User: The target is a NIPSNAP domain-containing protein from Pseudomonadota.

Target sequence: MKNIKMALLTSILALSIATSTAAQESSYSYGTVWEAHGIHVLPGQFENYMDHLAGSWKQIYEYAKKEGHVVDYHVLATNNARKGEPDLMLVIEYKDYMKTAEYQAFQKKIDELLATNERKADKEYGERENMRETLSSMQFHELDLK

Starting minibinder: SERERRRQIQEGFRQAADRYLALEAEARRNGDEELRRALRNFVYRFRLEDGTTVDFHFFGDAVTAVVVDE

Computed backbone of the complex, before any changes:
């Protein structure tokens, strides 16, 4: 093993010298945070679900954009969905992760904006469950190519 | 590193989403109104290797990750 180890050590030394003189940065930097939620719309419920998205769902994200938490959001309809694939993708681009104080302030304002209470929130949540199933939820971070 | 920290938060998100979706499916399958109501306020707490806590809050049709500032 000794001759093989000596050759490997020589190679490692040469690589170390090269690394030390060629401190090259990655070809990308970290961008924003993204979420994508895959939605299956239940039979006969597409228009009801779209009314929900155009209503309170949009109000939440418009406010989040105004406050600088959300960069943009999109509702994408799938043109060529296969079995088990979503009918809609709800896509949200966030500026960054919130900290606790930011989230608490945001949530308080959302509750005020929607004029909601426990009875209303419970009813609306139950109604959404009859409109769609959530098939997937994924989070990403964008890689900005240099 | 920031890359490693983001990777861990994404793993926490995956676990939170998997747990939430499994419970939602269970509630729907069984007609479990109590579980369905509890899921409206679902929070999943995840701890990074450095001890930082991240809370995943379900809000509307989205999950919001909140980094607990230490």
């Amino acid at each position: 093993m000794k001759n093989i180890k000596m050759a490997l050590l020589t190679s490692i030394l040469a690589l170390s010298i090269a690394t030390s003189t060629a401190a090259q940065e990655s070809s990308y930097s970290y961008g924003t945070v993204w979420e994508a939620h895959g939605i299956h719309v239940l039979p006969g419920q597409f228009e009801n679900y779209m009314d929900h998205l155009a209503g309170s769902w949009k109000q939440i994200y418009e406010y989040a954009k105004k406050e600088g938490h959300v960069v943009d959001y999109h509702v994408l309809a799938t043109n060529n969905a296969r079995k088990g694939e979503p009918d809609l993708m709800l896509v949200i681009e966030y500026k960054d992760y919130m900290k606790t104080a930011e989230y608490q302030a945001f949530q308080k304002k959302i509750d005020e904006l929607l004029a909601t209470n426990e009875r209303k929130a419970d009813k609306e949540y139950g109604e959404r469950e009859n409109m769609r199933e959530t098939l997937s939820s994924m989070q990403f971070h964008e890689l900005d190519l240099k | 590193s920031e890359r490693e920290r983001r990777r861990q938060i994404q793993e926490g998100f995956r676990q939170a989403a998997d747990r939430y979706l499994a419970l939602e499916a269970e509630a729907r399958r069984n007609g479990d109104e109590e579980l369905r109501r509890a899921l409206r306020n679902f929070v999943y707490r995840f701890r990074l290797e450095d001890g930082t806590t991240v809370d995943f809050h379900f809000f509307g049709d989205a999950v919001t990750a909140v980094v607990v500032d230490e």

All structures and binding outcomes here are computed predictions, not laboratory measurements.

Binder L21, in the first helix, rests against target T134 and S136. Does L21M give better affinity?

Reply: No, predicted affinity is about equal. Methionine touches the same two residues, so either hydrophobic side chain seems to serve. L21 stays.

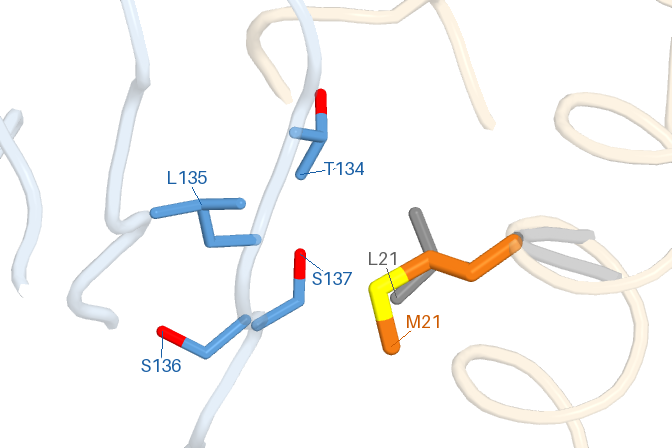
L21M beside target T134 to S137, with the old side chain gray, the new one orange and target residues blue. Only one of the repeated predictions is pictured each time, with dashes for its possible hydrogen bonds; the discussion ignores those that don't recur across predictions.

User: Binder F59, in a loop, only grazes target Q107. Does F59D strengthen binding?

Reply: Yes, it strengthens predicted binding. D59 makes a backbone hydrogen bond with target R132, and binder G60 and D61 gain others with target T134 and W57. A small acidic residue probably helps the loop settle near the target's arginines. F59D is carried forward.

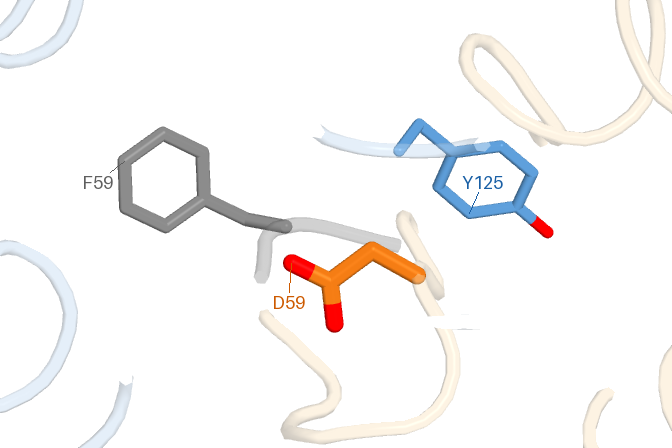
F59D near target Y125, with the old binder laid onto the new pose.

User: Binder R28, in the first helix, forms a salt bridge with target E129 and hydrogen bonds to the backbone of E129 and R132. How does R28G change binding?

Reply: It erodes predicted binding. Glycine makes no lasting contact and tends to loosen helices. Those costs apparently outweigh removing a positive charge from beside target R132.

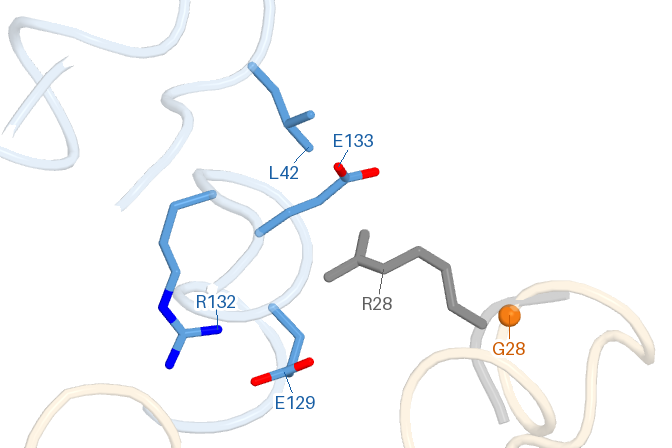
R28G with target E129, R132 and E133.

User: Binder H57 and T64, on the second and third strands, both lean on target Y103, and H57 hydrogen bonds to it. Do H57P and T64I together make the binder stick better?

Reply: No, predicted binding is far worse, and the binder cannot be placed reliably. Proline lacks the backbone NH used in strand pairing and may disrupt the sheet, though this round cannot separate the two mutations.

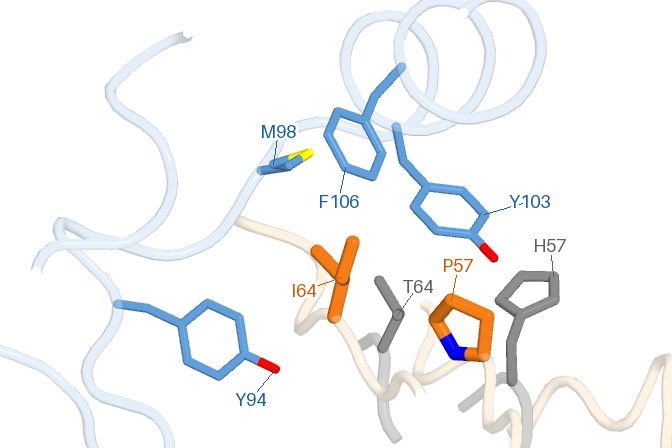
H57P and T64I with target Y94, M98, Y103 and F106.

User: Binder V66, on the third strand, lies against target K99 and Y103. Does V66D give better affinity than the best design so far?

Reply: No, predicted affinity is poorer. Aspartate keeps Y103 and hydrogen bonds to target T100, but leaves K99, while binder V63 loses a backbone bond with target E35. A charged residue that favors strands less than valine may unsettle this stretch.

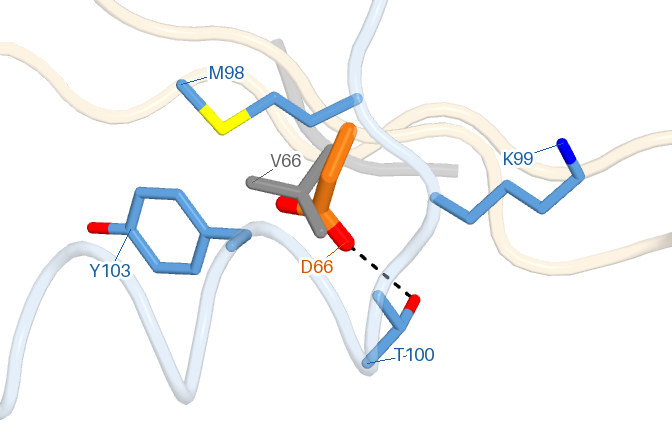
V66D with target M98, K99, T100 and Y103.

User: Binder Y20, in the first helix, hydrogen bonds to target Y125. Does Y20V strengthen binding?

Reply: No, modelled binding stays about the same. Valine has no stable contact, but binder E24 picks up a hydrogen bond to Y125, which may compensate. Y20 is retained.

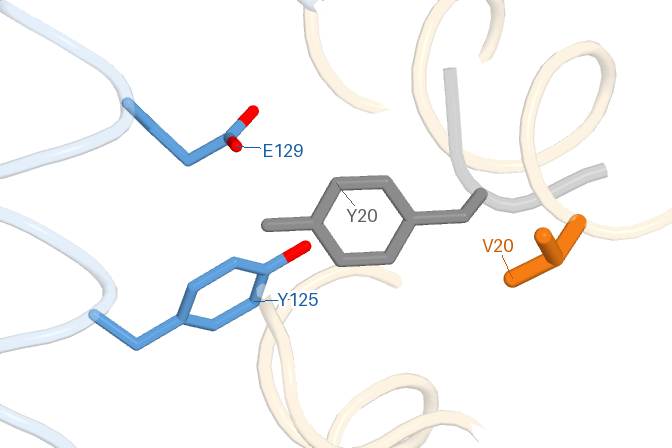
Y20V with target Y125 and E129.

User: Binder F13, in the first helix, nestles against target E35, S137, M138 and Q139. What does F13M do to binding?

Reply: It erodes computed binding. Of those four, methionine reaches only Q139. The broad, rigid ring probably covers this strand surface in a way a slender chain cannot.

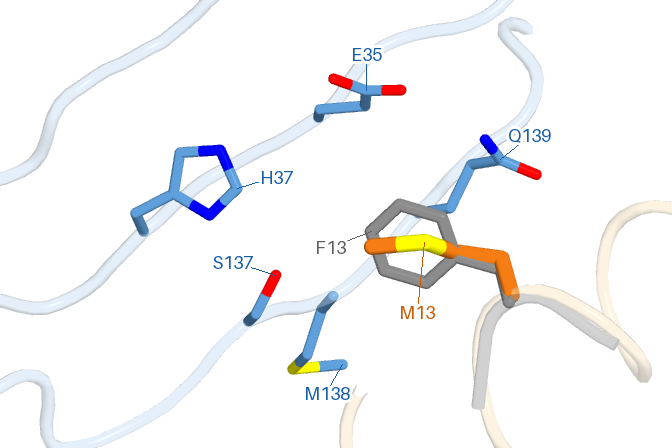
F13M with target E35, H37, S137, M138 and Q139.

User: Binder V68, in the loop after the third strand, just brushes target T100. Does V68N make the binder stick better?

Reply: No, predicted binding stays roughly where it was. Asparagine hydrogen bonds to T100, but binder R36 loses its salt bridge with target D122, so the changes may cancel. V68 stays.

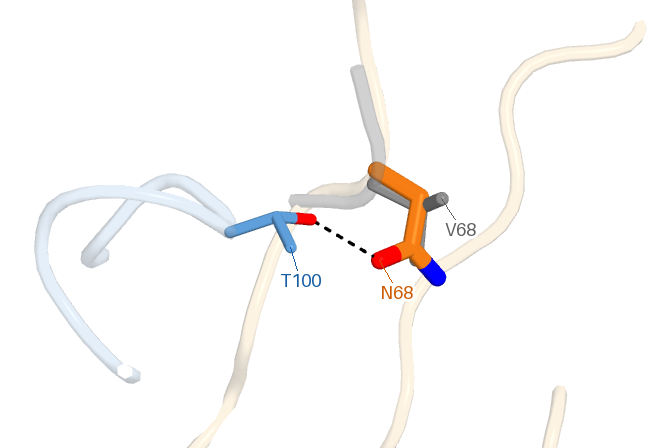
V68N beside target T100.

User: Does V68P, at that same lightly touching position, give better affinity?

Reply: No, expected affinity is about equal. Proline only skims target K99 and T100, while neighboring contacts rearrange. This side chain seems to matter little, and valine again stays.

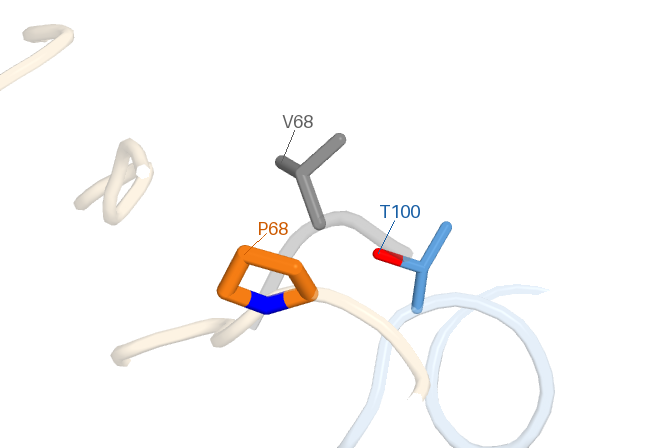
V68P beside target T100.

User: Binder V63, on the third strand, touches target H37 and has backbone hydrogen bonds with E35 and Y94. Binder F13 covers target E35 and S137 to Q139. Do F13L and V63F strengthen binding?

Reply: No, predicted binding gets far weaker, and the binder shifts. L13 retains only target Q139, while F63 keeps the Y94 bond but trades E35 and H37 for S137. Lost coverage at 13 and added bulk at 63 may both contribute.

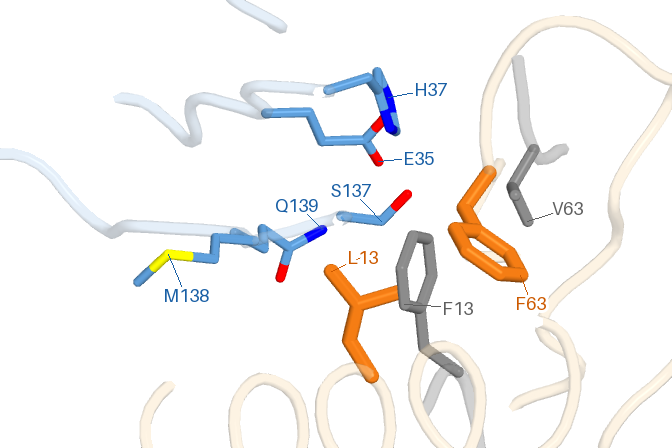
F13L and V63F with target E35, H37 and S137 to Q139.

User: Binder E24, in the first helix, sits against the like-charged target E129. Binder A65, on the third strand, touches target Y97. How do E24L and A65F change binding?

Reply: They erode predicted binding. L24 hardly reaches the target, while F65 contacts target E35, Y94 and Y97. Less repulsion and more contact look favorable, so these local changes do not explain the result. The loss of binder R36's salt bridge with target D122 may contribute, although binder R40 gains one there.

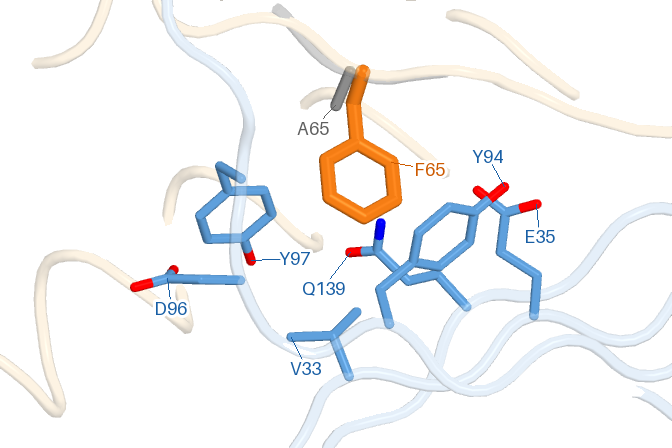
A65F with target E35, Y94 and Y97.

User: With binder E24 against target E129 and binder H57 hydrogen bonded to target Y103, do E24L and H57Y make the binder stick better?

Reply: No, they make modelled binding worse. L24 still touches E129, and Y57 rests on Y103 without the hydrogen bond. That lost bond could matter, as could E24L, shared with the previous round, but neither mutation is tested alone.

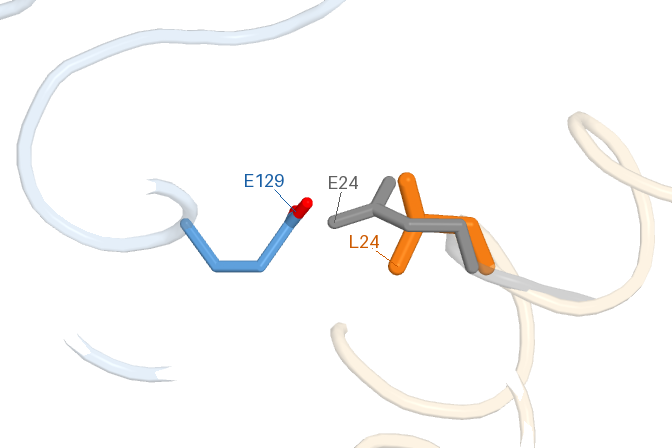
E24L beside target E129.

User: Binder R6, in the first helix, lies on target Y30 and hydrogen bonds to the backbone of target G31. Does R6L give better affinity?

Reply: No, predicted affinity is about equal. Leucine keeps the Y30 contact and drops the bond, suggesting that nonpolar contact with the ring is enough here. R6 stays.

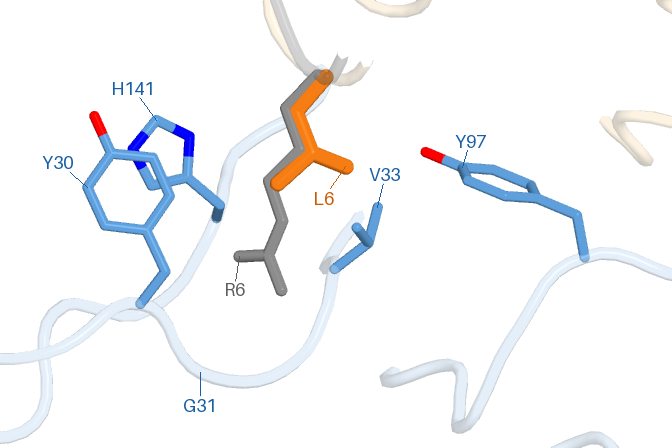
R6L with target Y30, G31 and H141.

User: Binder loop residue D61 forms salt bridges with target R128 and R132, hydrogen bonds with Y49 and H52, and a backbone bond with W57. Does D61W strengthen binding?

Reply: No, computed binding gets weaker. Tryptophan touches only target I60, and binder D59 and G60 lose their backbone bonds to the target. A bulky neutral ring seemingly cannot replace a small acid in this polar, positively charged site.

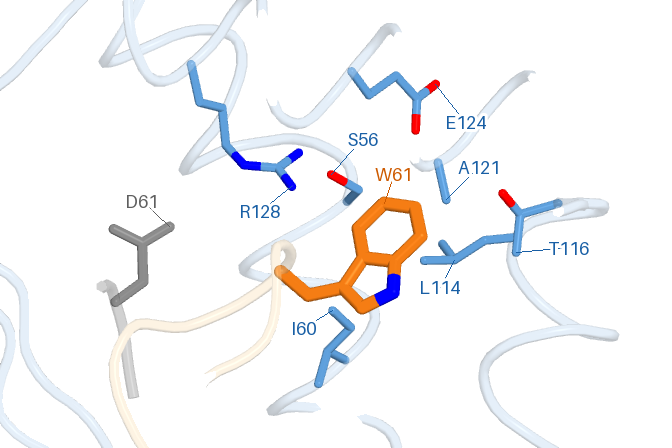
D61W near target I60 and R128, with the old binder laid onto the new pose.

User: Binder N30, in the first helix, has no lasting target contact. Binder V63 touches target H37 and has backbone bonds with E35 and Y94. How do N30R and V63A change binding?

Reply: They boost predicted binding. A63 keeps both backbone bonds but leaves H37, and R30 makes no persistent contact. A smaller side chain might ease the strand's fit, or arginine might stabilize the helix, but the contacts do not settle which mutation helps. Both join F59D in the best design so far.

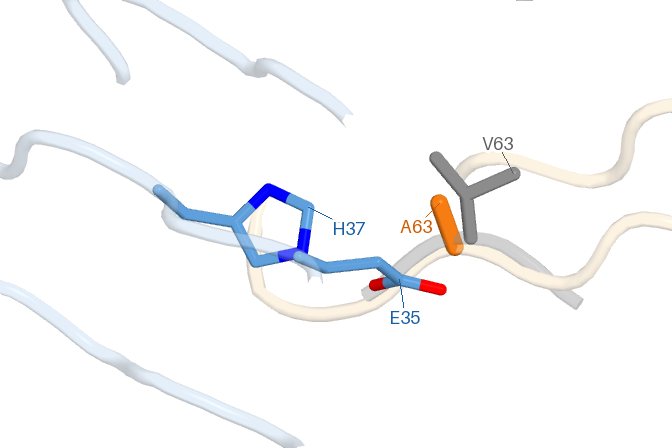
V63A with target E35 and H37.

User: Binder loop residue G60 has a backbone hydrogen bond with target T134. Does G60Y make the binder stick better?

Reply: No, predicted binding is far worse, with no dependable bound arrangement. The loop probably needs glycine's tiny size or its unusual backbone angles to lie against the target.

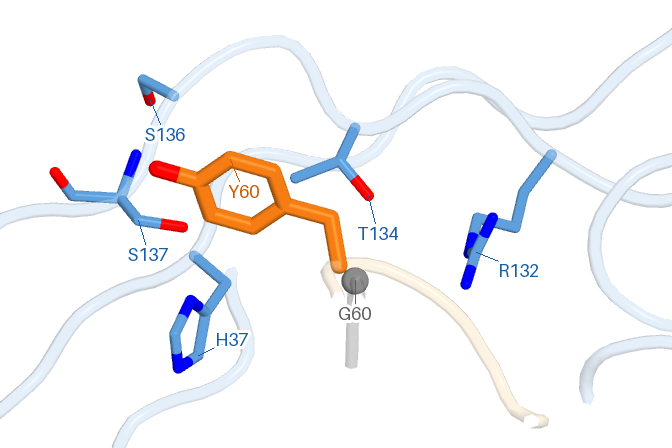
G60Y laid onto the earlier design's pose, near target H37, R132 and T134.

User: Binder D61 pairs with target R128 and R132 and bonds with Y49 and W57. Its loop neighbor A62 lightly touches target E35, H37 and Y61. Do D61E and A62D give better affinity?

Reply: No, predicted affinity is far poorer, and the binder's placement becomes uncertain. Glutamate may be too long for the aspartate's network, and D62 may crowd the site or repel target E35. Either or both could be responsible.

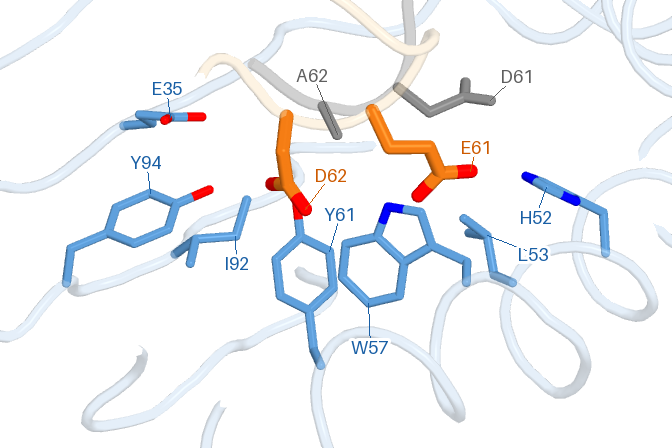
D61E and A62D laid onto the earlier design's pose, near target E35, H52, W57 and Y61.

User: Binder A62 has only those glancing contacts with target E35, H37 and Y61. Does A62G strengthen binding?

Reply: Yes, it strengthens predicted binding. Glycine grazes the same residues, while binder T64 gains contact with target M98 and binder E2 with target Y30. The local contacts offer no clear explanation, though a more flexible turn may seat the adjoining strand better. A62G is kept.

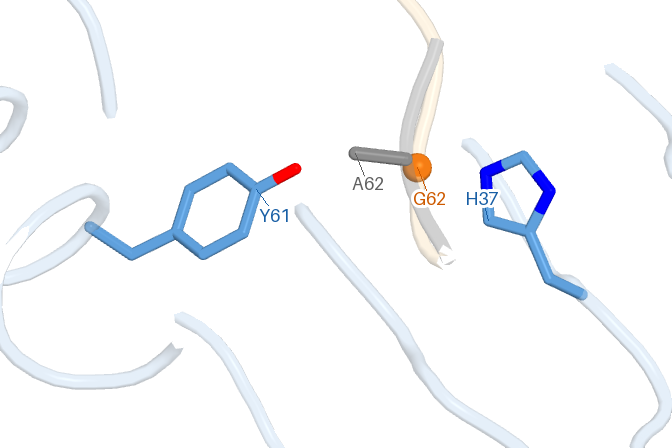
A62G with target H37 and Y61.

User: Which design is best overall, and what does this target want from a binder?

Reply: The best carries F59D, N30R, V63A and A62G, and is predicted to bind far better than the start.

Its sequence: SERERRRQIQEGFRQAADRYLALEAEARRRGDEELRRALRNFVYRFRLEDGTTVDFHFDGDGATAVVVDE

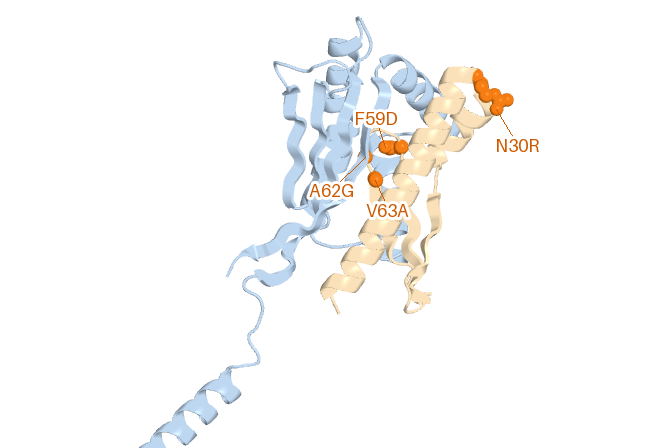
The final complex, with the target pale blue, the binder pale orange and side chains that differ from the start as orange spheres.

The predictions favor a compact, acidic binder loop, with aspartate at 59 and 61 and glycine at 60 and 62. D61 engages target R128, R132, Y49 and H52. The following binder strand makes backbone bonds from A63 to target E35 and Y94, and from V67 to target M98 and T100. Modest, uncharged side chains appear to suit it, including V66 against target Y103.

In the binder's first helix, the predictions favor an aromatic ring at 13, over target S137 to Q139, and arginine at 28, paired with target E129. Binder R36, R37 and R40 also form salt bridges with target D122 or E118, though no round tests them. Binder positions 6, 20, 21 and 68 tolerate the substitutions tried.

The predictions argue against bulky rings at binder 60 or 61, aspartate at 66, and giving up F13 or R28. Proline at 57, phenylalanine at 63, aspartate at 62 and leucine at 24 also look risky, but that evidence comes only from paired mutations.